The site on UPF0102 protein CHU_0465 from Cytophaga poses a problem of mixed chemistry. Its helices, strands and loops place aliphatic and aromatic side chains beside acidic and basic ones, so a binder must cover nonpolar surface without burying charges unpartnered. All structures and binding effects described here come from computation, not measurement.

The target sequence is: MEHIQKGIAGEQKACAFLEQQGYKIIEKNLRIGKGEIDLIAVHNNCMCFIEVKYRKHNRYGFPEEFVTQKKLLKIQETAEAYIYTVNWQGRIRFDVVAITGEELPVHLMDVTL

The starting antibody Fv is: VH: EVQLEQSGAELMKPGASVKISCKATGYDYTDHYLEWIKQRPGHSLEWIGEIGVGKGYIYYNEKVKGKVTFTADASSNTAYMQLSSLTSEDSAVYYCARYTVRSSYWGQGTTLTVSS VL: DIELTQSPATLSVTPGDSVSLSCRASQSVDPFLHWYQQKSHESPRLLIKYATQLQSGIPSRFSGSGSGTDFTLSINSVETEDFGVYFCQQRFGTPPTFGGGTKLDIK

Structure prediction before any mutation:
Amino acid sequence: MEHIQKGIAGEQKACAFLEQQGYKIIEKNLRIGKGEIDLIAVHNNCMCFIEVKYRKHNRYGFPEEFVTQKKLLKIQETAEAYIYTVNWQGRIRFDVVAITGEELPVHLMDVTL
Amino acid sequence: EVQLEQSGAELMKPGASVKISCKATGYDYTDHYLEWIKQRPGHSLEWIGEIGVGKGYIYYNEKVKGKVTFTADASSNTAYMQLSSLTSEDSAVYYCARYTVRSSYWGQGTTLTVSS
Amino acid sequence: DIELTQSPATLSVTPGDSVSLSCRASQSVDPFLHWYQQKSHESPRLLIKYATQLQSGIPSRFSGSGSGTDFTLSINSVETEDFGVYFCQQRFGTPPTFGGGTKLDIK
Repeated sequence: MEHIQKGIAGEQKACAFLEQQGYKIIEKNLRIGKGEIDLIAVHNNCMCFIEVKYRKHNRYGFPEEFVTQKKLLKIQETAEAYIYTVNWQGRIRFDVVAITGEELPVHLMDVTL
Repeated sequence: EVQLEQSGAELMKPGASVKISCKATGYDYTDHYLEWIKQRPGHSLEWIGEIGVGKGYIYYNEKVKGKVTFTADASSNTAYMQLSSLTSEDSAVYYCARYTVRSSYWGQGTTLTVSS
Repeated sequence: DIELTQSPATLSVTPGDSVSLSCRASQSVDPFLHWYQQKSHESPRLLIKYATQLQSGIPSRFSGSGSGTDFTLSINSVETEDFGVYFCQQRFGTPPTFGGGTKLDIK
């Protein structure tokens, strides 16, 4: 029984959106130890660690609503391990891509500020 | 510890369809991407696409759109690639592979021969 | 798609020789360039990830270098088990692509 074609994951929508904006998708569903990162992409020599969030309602611009402090620290730990592993020398950034039903994704850049 | 076991060799006629399987053992298959790679005799490796089992993601290389269909069965930890409307250009060894940050794991390959 | 050009196509050597295999990308892929070895009738085997990082279990006579668009796989003092075909792969975006390969033959 094949189940995958029925559900298009929010990650696939996020990837398509980012690629349309010129991002190169490097990793999907990364796992290092117990850490997880939904997407890793590169744009203009900046490696972006991206959390994909599903929302019921269309509310924008609230990084604290998408990423708790504890979750952010875990993402940062996992990102550090990845940066070390690949020996990345460029800039880095932490982003959220919010998926709300059938609407266009919303890209919240640099949510660690 | 991760092992990928593919189905056996196939001898097919032009115009037919074939389904190649790849069963994973050694860890949870549903949270990882599985890739399919084609190698024609005397040629390099060509990435066909990937399926994110459990995540609902499928990506096909533009060069093979309409030729291949990926499916998976999470209960058996098995992924499938179906090739349709076979021609002699489809004769190749097909690999499934699992890429990770620190390594990559490859099935043993499935030889497909399309002969009139 | 990002193209990878490997040279030479074939390299004939005697065990004990040291060799360098070239991979050139059509655009920068740094550091997402990987090297594989494929022996006759076998699946590819990962040697080096991220241009320079030797994989566990791979002999230290193998090394990778380069950045940007130009990458090199080096084998110091080739052994008989090293004969086969070597491929580079880039994973800087989708689709990943492979070079045409370099065949390492016994002289």

Numbering is sequential along each chain. Binder residues take the prefix H: (heavy) or L: (light), and target residues take none. Each design is made from and compared with the reference, the best design so far.

The first design changes H:Asp31 to Asn, H:Val53 to Ile, H:Ile58 to Val and L:Phe32 to Val. Predicted affinity is far lower, and no reliable pose emerges. Neutral Asn cannot keep the salt bridge to Arg31, and Val probably cannot span Ile26, Met47 and Val86 as the ring does, though these effects cannot be separated.

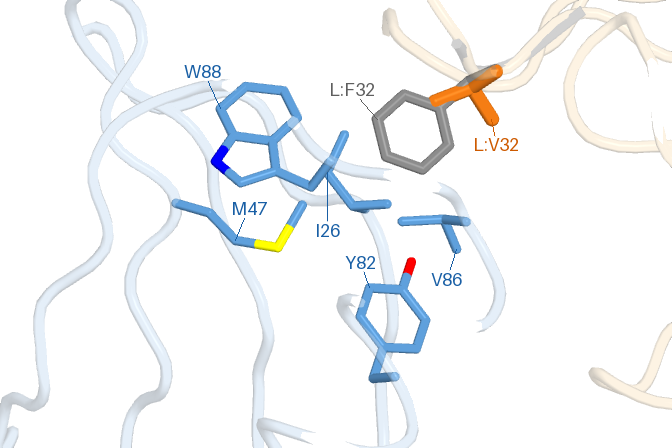
L:Phe32 to Val, overlaid on the reference pose near Ile26, Met47 and Val86, with the old side chain gray, the new one orange and target residues blue. Dashes in these pictures mark polar contacts in a single prediction; only those that persist from model to model count as bonds in the text.

With H:Lys55 to Thr, H:Tyr57 to Trp, L:Pro31 to Glu and L:Phe92 to Tyr, computed binding drops sharply. The new contacts are uncertain. Shortening H:Lys55 may cost its hydrogen bond to Asn29, while both light-chain mutations bring polar groups toward nonpolar surface at Trp88, Ile26 and Val42.

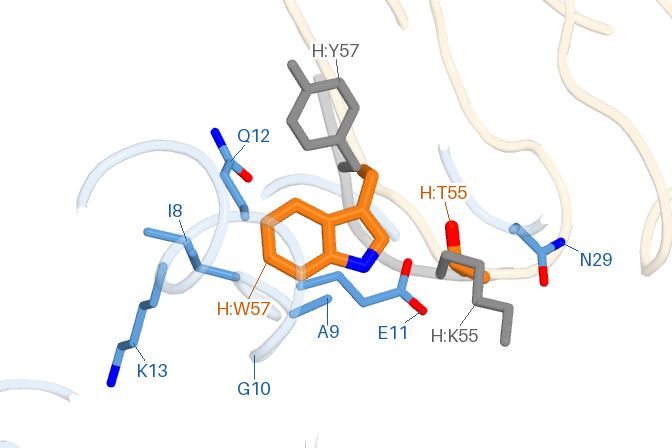
H:Tyr57 to Trp and H:Lys55 to Thr, overlaid near Glu11, Gln12 and Asn29.

Mutating H:Tyr33 to Phe and L:Pro31 to Lys is predicted to diminish binding greatly. In the reference, the tyrosine lies against Lys28 and Asn29, and the proline against Trp88. Without a dependable structure, the missing hydroxyl and the added charge are both plausible causes.

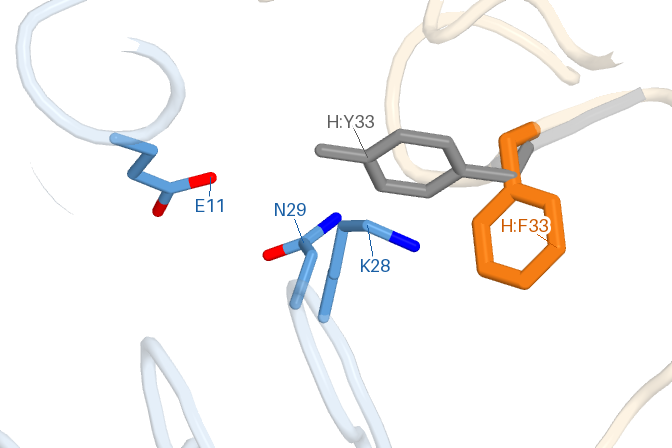
H:Tyr33 to Phe, overlaid near Glu11, Lys28 and Asn29.

The next design pairs H:Tyr99 to Lys with L:Tyr50 to Arg, and the modelled interface deteriorates severely. Flexible cations replace rings that graze Glu27 and cover Thr85 and Val86, respectively. No clear pose results, but lost packing may outweigh any attraction to Glu27.

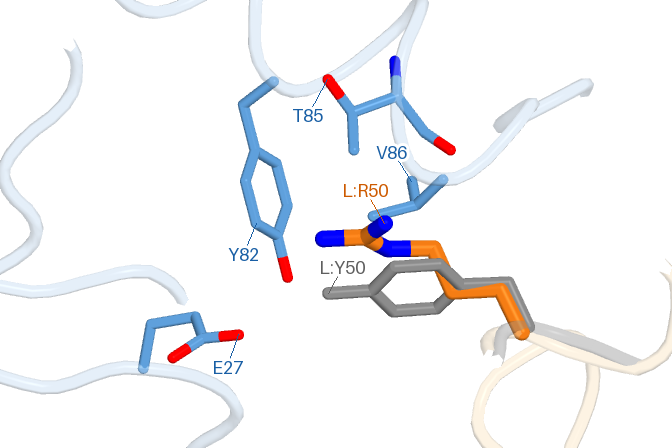
L:Tyr50 to Arg, overlaid near Glu27, Thr85 and Val86.

Combining H:Tyr57 to Glu, H:Ile58 to Leu, L:Phe92 to Ser and L:Gly93 to Ser leaves predicted binding greatly reduced and the complex poorly defined. A likely cause is the removal of aromatic surface, since H:Tyr57 rests on Gln12 and Lys28, and L:Phe92 on Lys24, Ile26 and Val42.

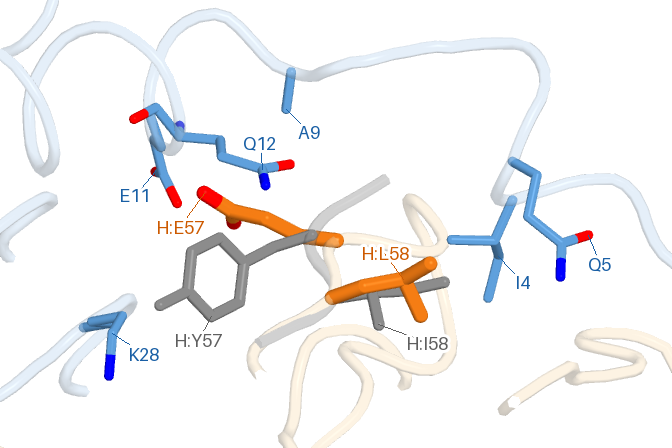
H:Tyr57 to Glu and H:Ile58 to Leu, overlaid near Gln5, Gln12 and Lys28.

After H:Asp31 to Trp, H:Glu50 to Tyr, H:Val53 to Thr and L:Phe32 to Met, predicted affinity is much lower. The geometry is unresolved, but the carboxylates that pair with Arg31 and Lys28 are gone, and flexible Met may substitute poorly for a flat ring.

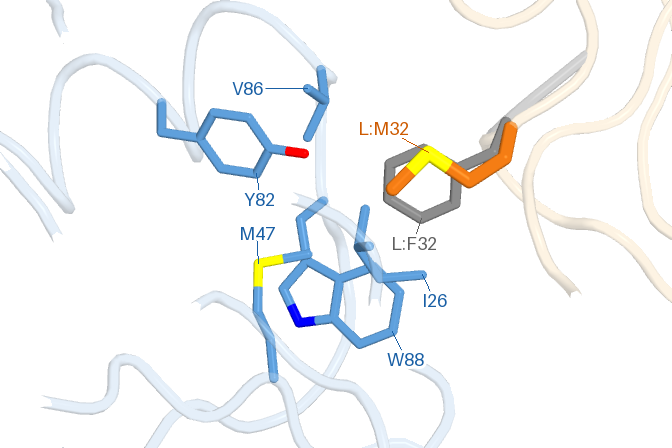
L:Phe32 to Met, overlaid near Ile26, Met47 and Val86.

Changing H:Val101 to Ile and L:Tyr50 to Leu sends computed binding down steeply. Hydrophobicity is preserved, so shape may matter: Ile could crowd Tyr82 and Thr85, and Leu may fit Thr85 and Val86 less well than Tyr. The pose is too uncertain to decide.

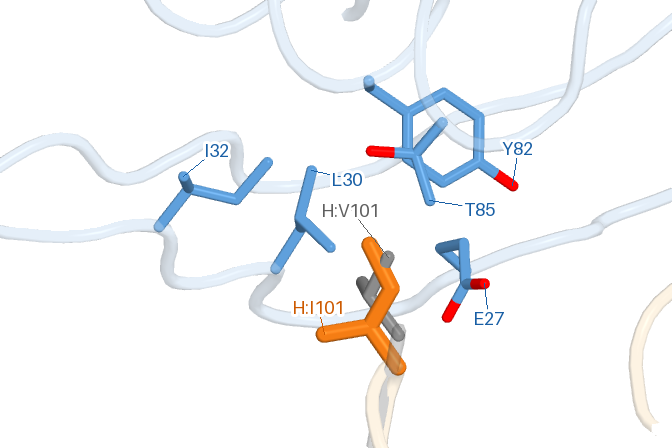
H:Val101 to Ile, with Ile32, Tyr82 and Thr85.

A design carrying H:Asp31 to Gln, H:Gly56 to Trp, H:Tyr99 to Leu and L:Tyr50 to Lys has far lower predicted affinity and no trustworthy placement. It gives up the charge facing Arg31 and the ring on Val86, and a bulky indole may not fit where Gly skims Ile4 and Ile8.

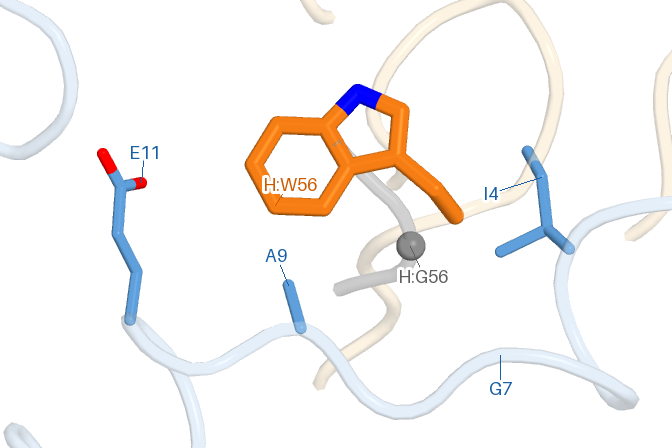
H:Gly56 to Trp, overlaid near Ile4, Gly7 and Glu11.

Together, H:Tyr33 to Val, H:Tyr99 to His, L:Phe32 to Trp and L:Phe92 to Leu make the modelled interface deteriorate badly. Both phenylalanines contact Ile26, so enlarging one and shrinking the other may spoil their joint fit, although the new arrangement cannot be established.

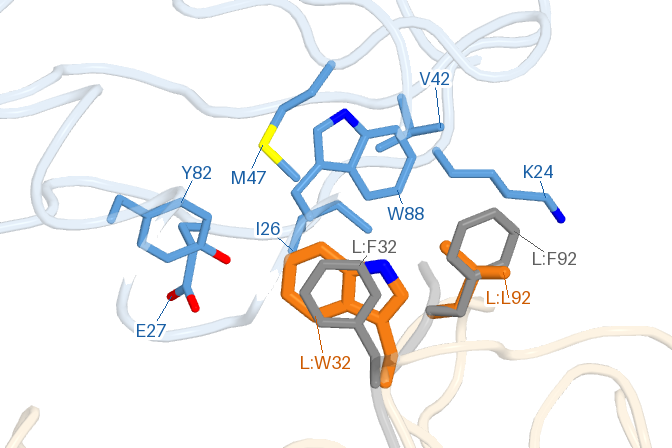
L:Phe32 to Trp and L:Phe92 to Leu, overlaid near Ile26, Val42 and Met47.

With H:Tyr29 to Phe, H:His32 to Ile, H:Gly54 to Arg and H:Arg102 to Leu, predicted binding is essentially unchanged. None of the new residues steadily engages the target. The hydrogen bond and packing between H:Arg102 and Thr85 disappear, suggesting that they are dispensable. Elsewhere, one like-charge approach (H:Lys55 with Arg31) gives way to another (H:Asp31 with Glu36). The starting Fv remains the reference.

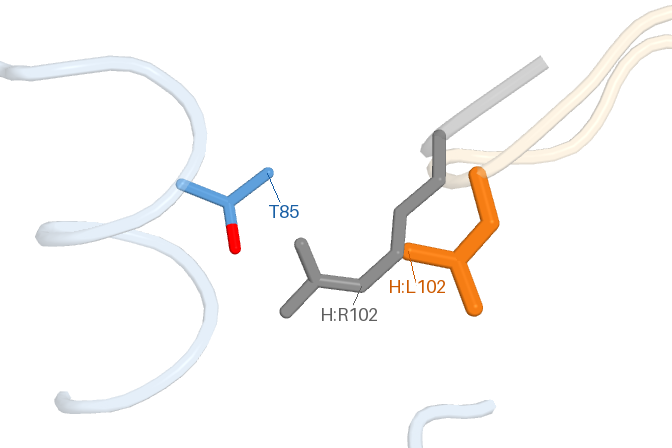
H:Arg102 to Leu, with Thr85.

Mutating H:His32 to Tyr and L:Gln55 to Val is predicted to boost binding, and both are carried forward. Where His makes no steady contact, Tyr lies against Arg31, a favorable partner for an aromatic ring. H:Tyr33 gains a hydrogen bond to Glu11, H:Tyr57 reaches Cys15, and H:Lys55 leaves the like charge of Arg31 and meets Glu11. Neither residue at L:55 has a steady contact, so its share is unknown.

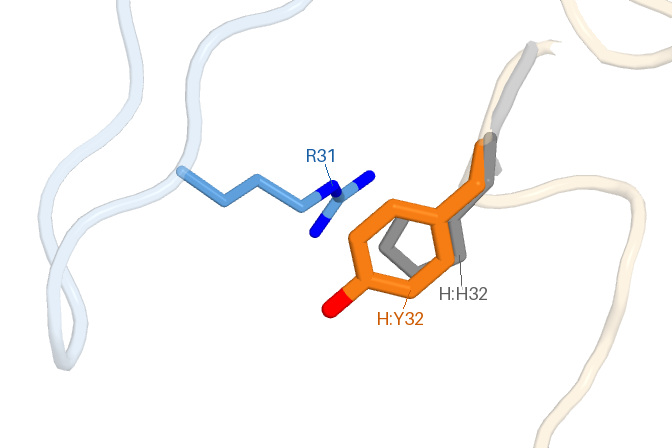
H:His32 to Tyr, with Arg31.

On this new reference, L:Asp30 to Gly, L:Arg91 to Ser, L:Phe92 to Arg and L:Gly93 to Arg greatly reduce predicted binding and leave the pose in doubt. The ring over Ile26 and Val42 is removed, and Lys24 may repel the arginines. Replacing L:Gly93 could also disturb its main-chain hydrogen bond with Ile25.

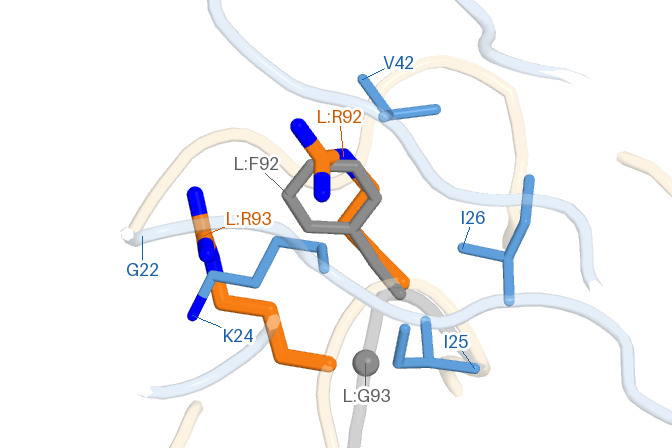
L:Phe92 to Arg and L:Gly93 to Arg, overlaid near Lys24, Ile25, Ile26 and Val42.

When L:Pro31 goes to Ile and L:Pro96 to Arg, computed binding goes up, and this design becomes the reference. Unlike the proline, L:Arg96 reaches the target, donating hydrogen bonds to the backbone of Ile25 and Ile26, which may offset its nearness to positively charged Lys28. L:Ile31 keeps the contact with Val86, while L:Asp30 takes over at Trp88. Packing is lost between H:Tyr32 and Arg31, H:Lys55 and Glu11, and L:Tyr50 and Thr85.

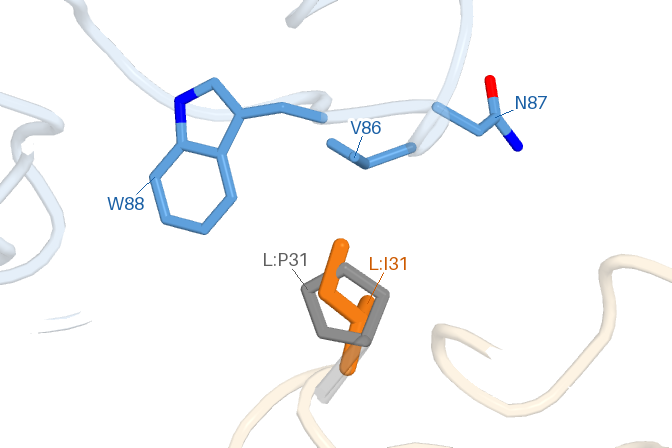
L:Pro31 to Ile, with Val86, Asn87 and Trp88.

With H:Gly52 to Asn, H:Ile58 to Thr, H:Arg102 to Asp and L:Thr94 to Ser, the modelled interface improves, and all four mutations are kept. H:Asn52 supplies a hydrogen bond to Asn29 that Gly lacks, and H:Thr58 preserves the backbone hydrogen bond with Gln12. The other two positions still only brush Thr85 and Glu19. Nearby, H:Tyr59 gains a hydrogen bond to Glu11 and packing against Gln12, H:Tyr57 trades Cys15 for Glu11, and H:Tyr33 and H:Lys55 stop packing against Asn29. The added polar pairing plausibly helps, but no mutation is isolated.

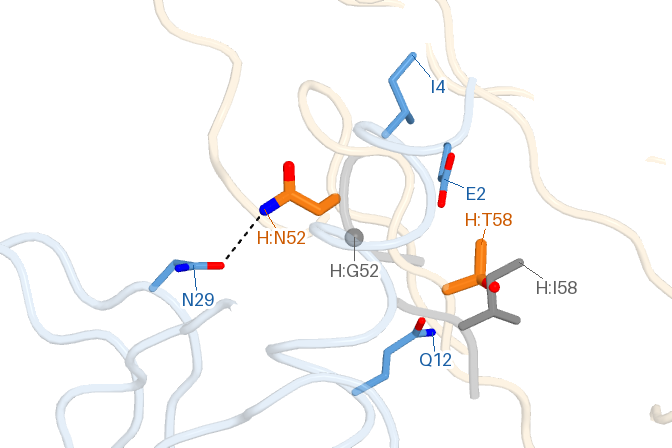
H:Ile58 to Thr and H:Gly52 to Asn, with Gln12 and Asn29.

Changing H:Tyr29 to Phe and H:Tyr99 to His leaves predicted affinity about the same, so the reference stands. Phe loses the contact that H:Tyr29 now makes with Arg31, while His only grazes Glu27, and L:Tyr50 loses its hydrogen bond to that residue. In apparent compensation, H:Asp31 settles against Arg31 and L:Gln53 hydrogen-bonds to the backbone of Thr85 and Val86.

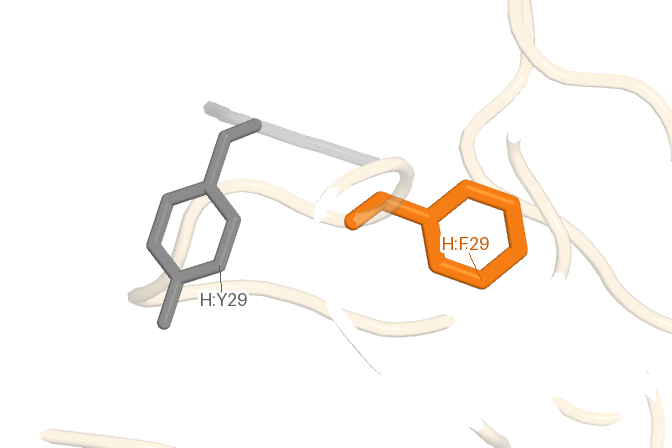
H:Tyr29 to Phe, with the old binder laid onto the new pose and no target residue close enough to draw.

The best design overall thus carries H:His32 to Tyr, H:Gly52 to Asn, H:Ile58 to Thr, H:Arg102 to Asp, L:Pro31 to Ile, L:Gln55 to Val, L:Thr94 to Ser and L:Pro96 to Arg. Its predicted affinity is far higher than that of the starting Fv, and its interface is modelled with confidence.

Its sequence is: VH: EVQLEQSGAELMKPGASVKISCKATGYDYTDYYLEWIKQRPGHSLEWIGEINVGKGYTYYNEKVKGKVTFTADASSNTAYMQLSSLTSEDSAVYYCARYTVDSSYWGQGTTLTVSS VL: DIELTQSPATLSVTPGDSVSLSCRASQSVDIFLHWYQQKSHESPRLLIKYATQLVSGIPSRFSGSGSGTDFTLSINSVETEDFGVYFCQQRFGSPRTFGGGTKLDIK

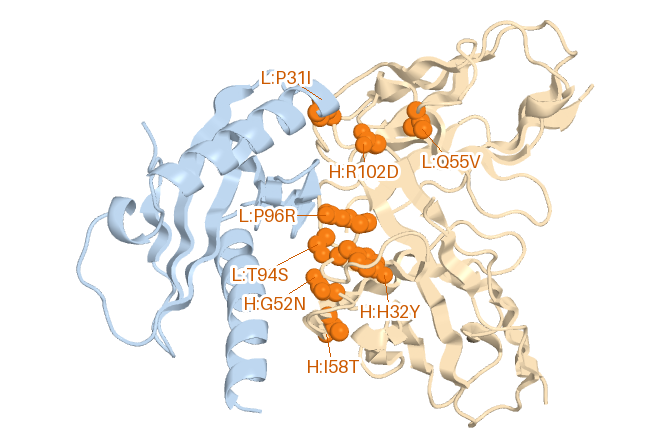
The final complex, with the target pale blue, the binder pale orange and side chains that differ from the start as orange spheres.

The predictions favor a binder that matches each part of this site. On the nonpolar side, that means Phe at L:32 and L:92 over Ile26 and Val42, an aliphatic residue at L:31 against Val86 and Trp88, Tyr at L:50 between Val86 and Glu27, and compact Val at H:101 against Ile32, Tyr82 and Thr85. On the polar side, it means tyrosines at H:33, H:57 and H:59 around Glu11, a carboxylate at H:50 for Lys28, an amide at H:52 for Asn29, and a long hydrogen-bond donor at L:96 for the backbone of Ile25 and Ile26. Positions H:29 and H:102 appear tolerant. The predictions disfavor designs that replace the central aromatic rings, put a charge at L:31 or remove the acids at H:31 and H:50, although every mutation comes with others, so each single-position preference remains an inference.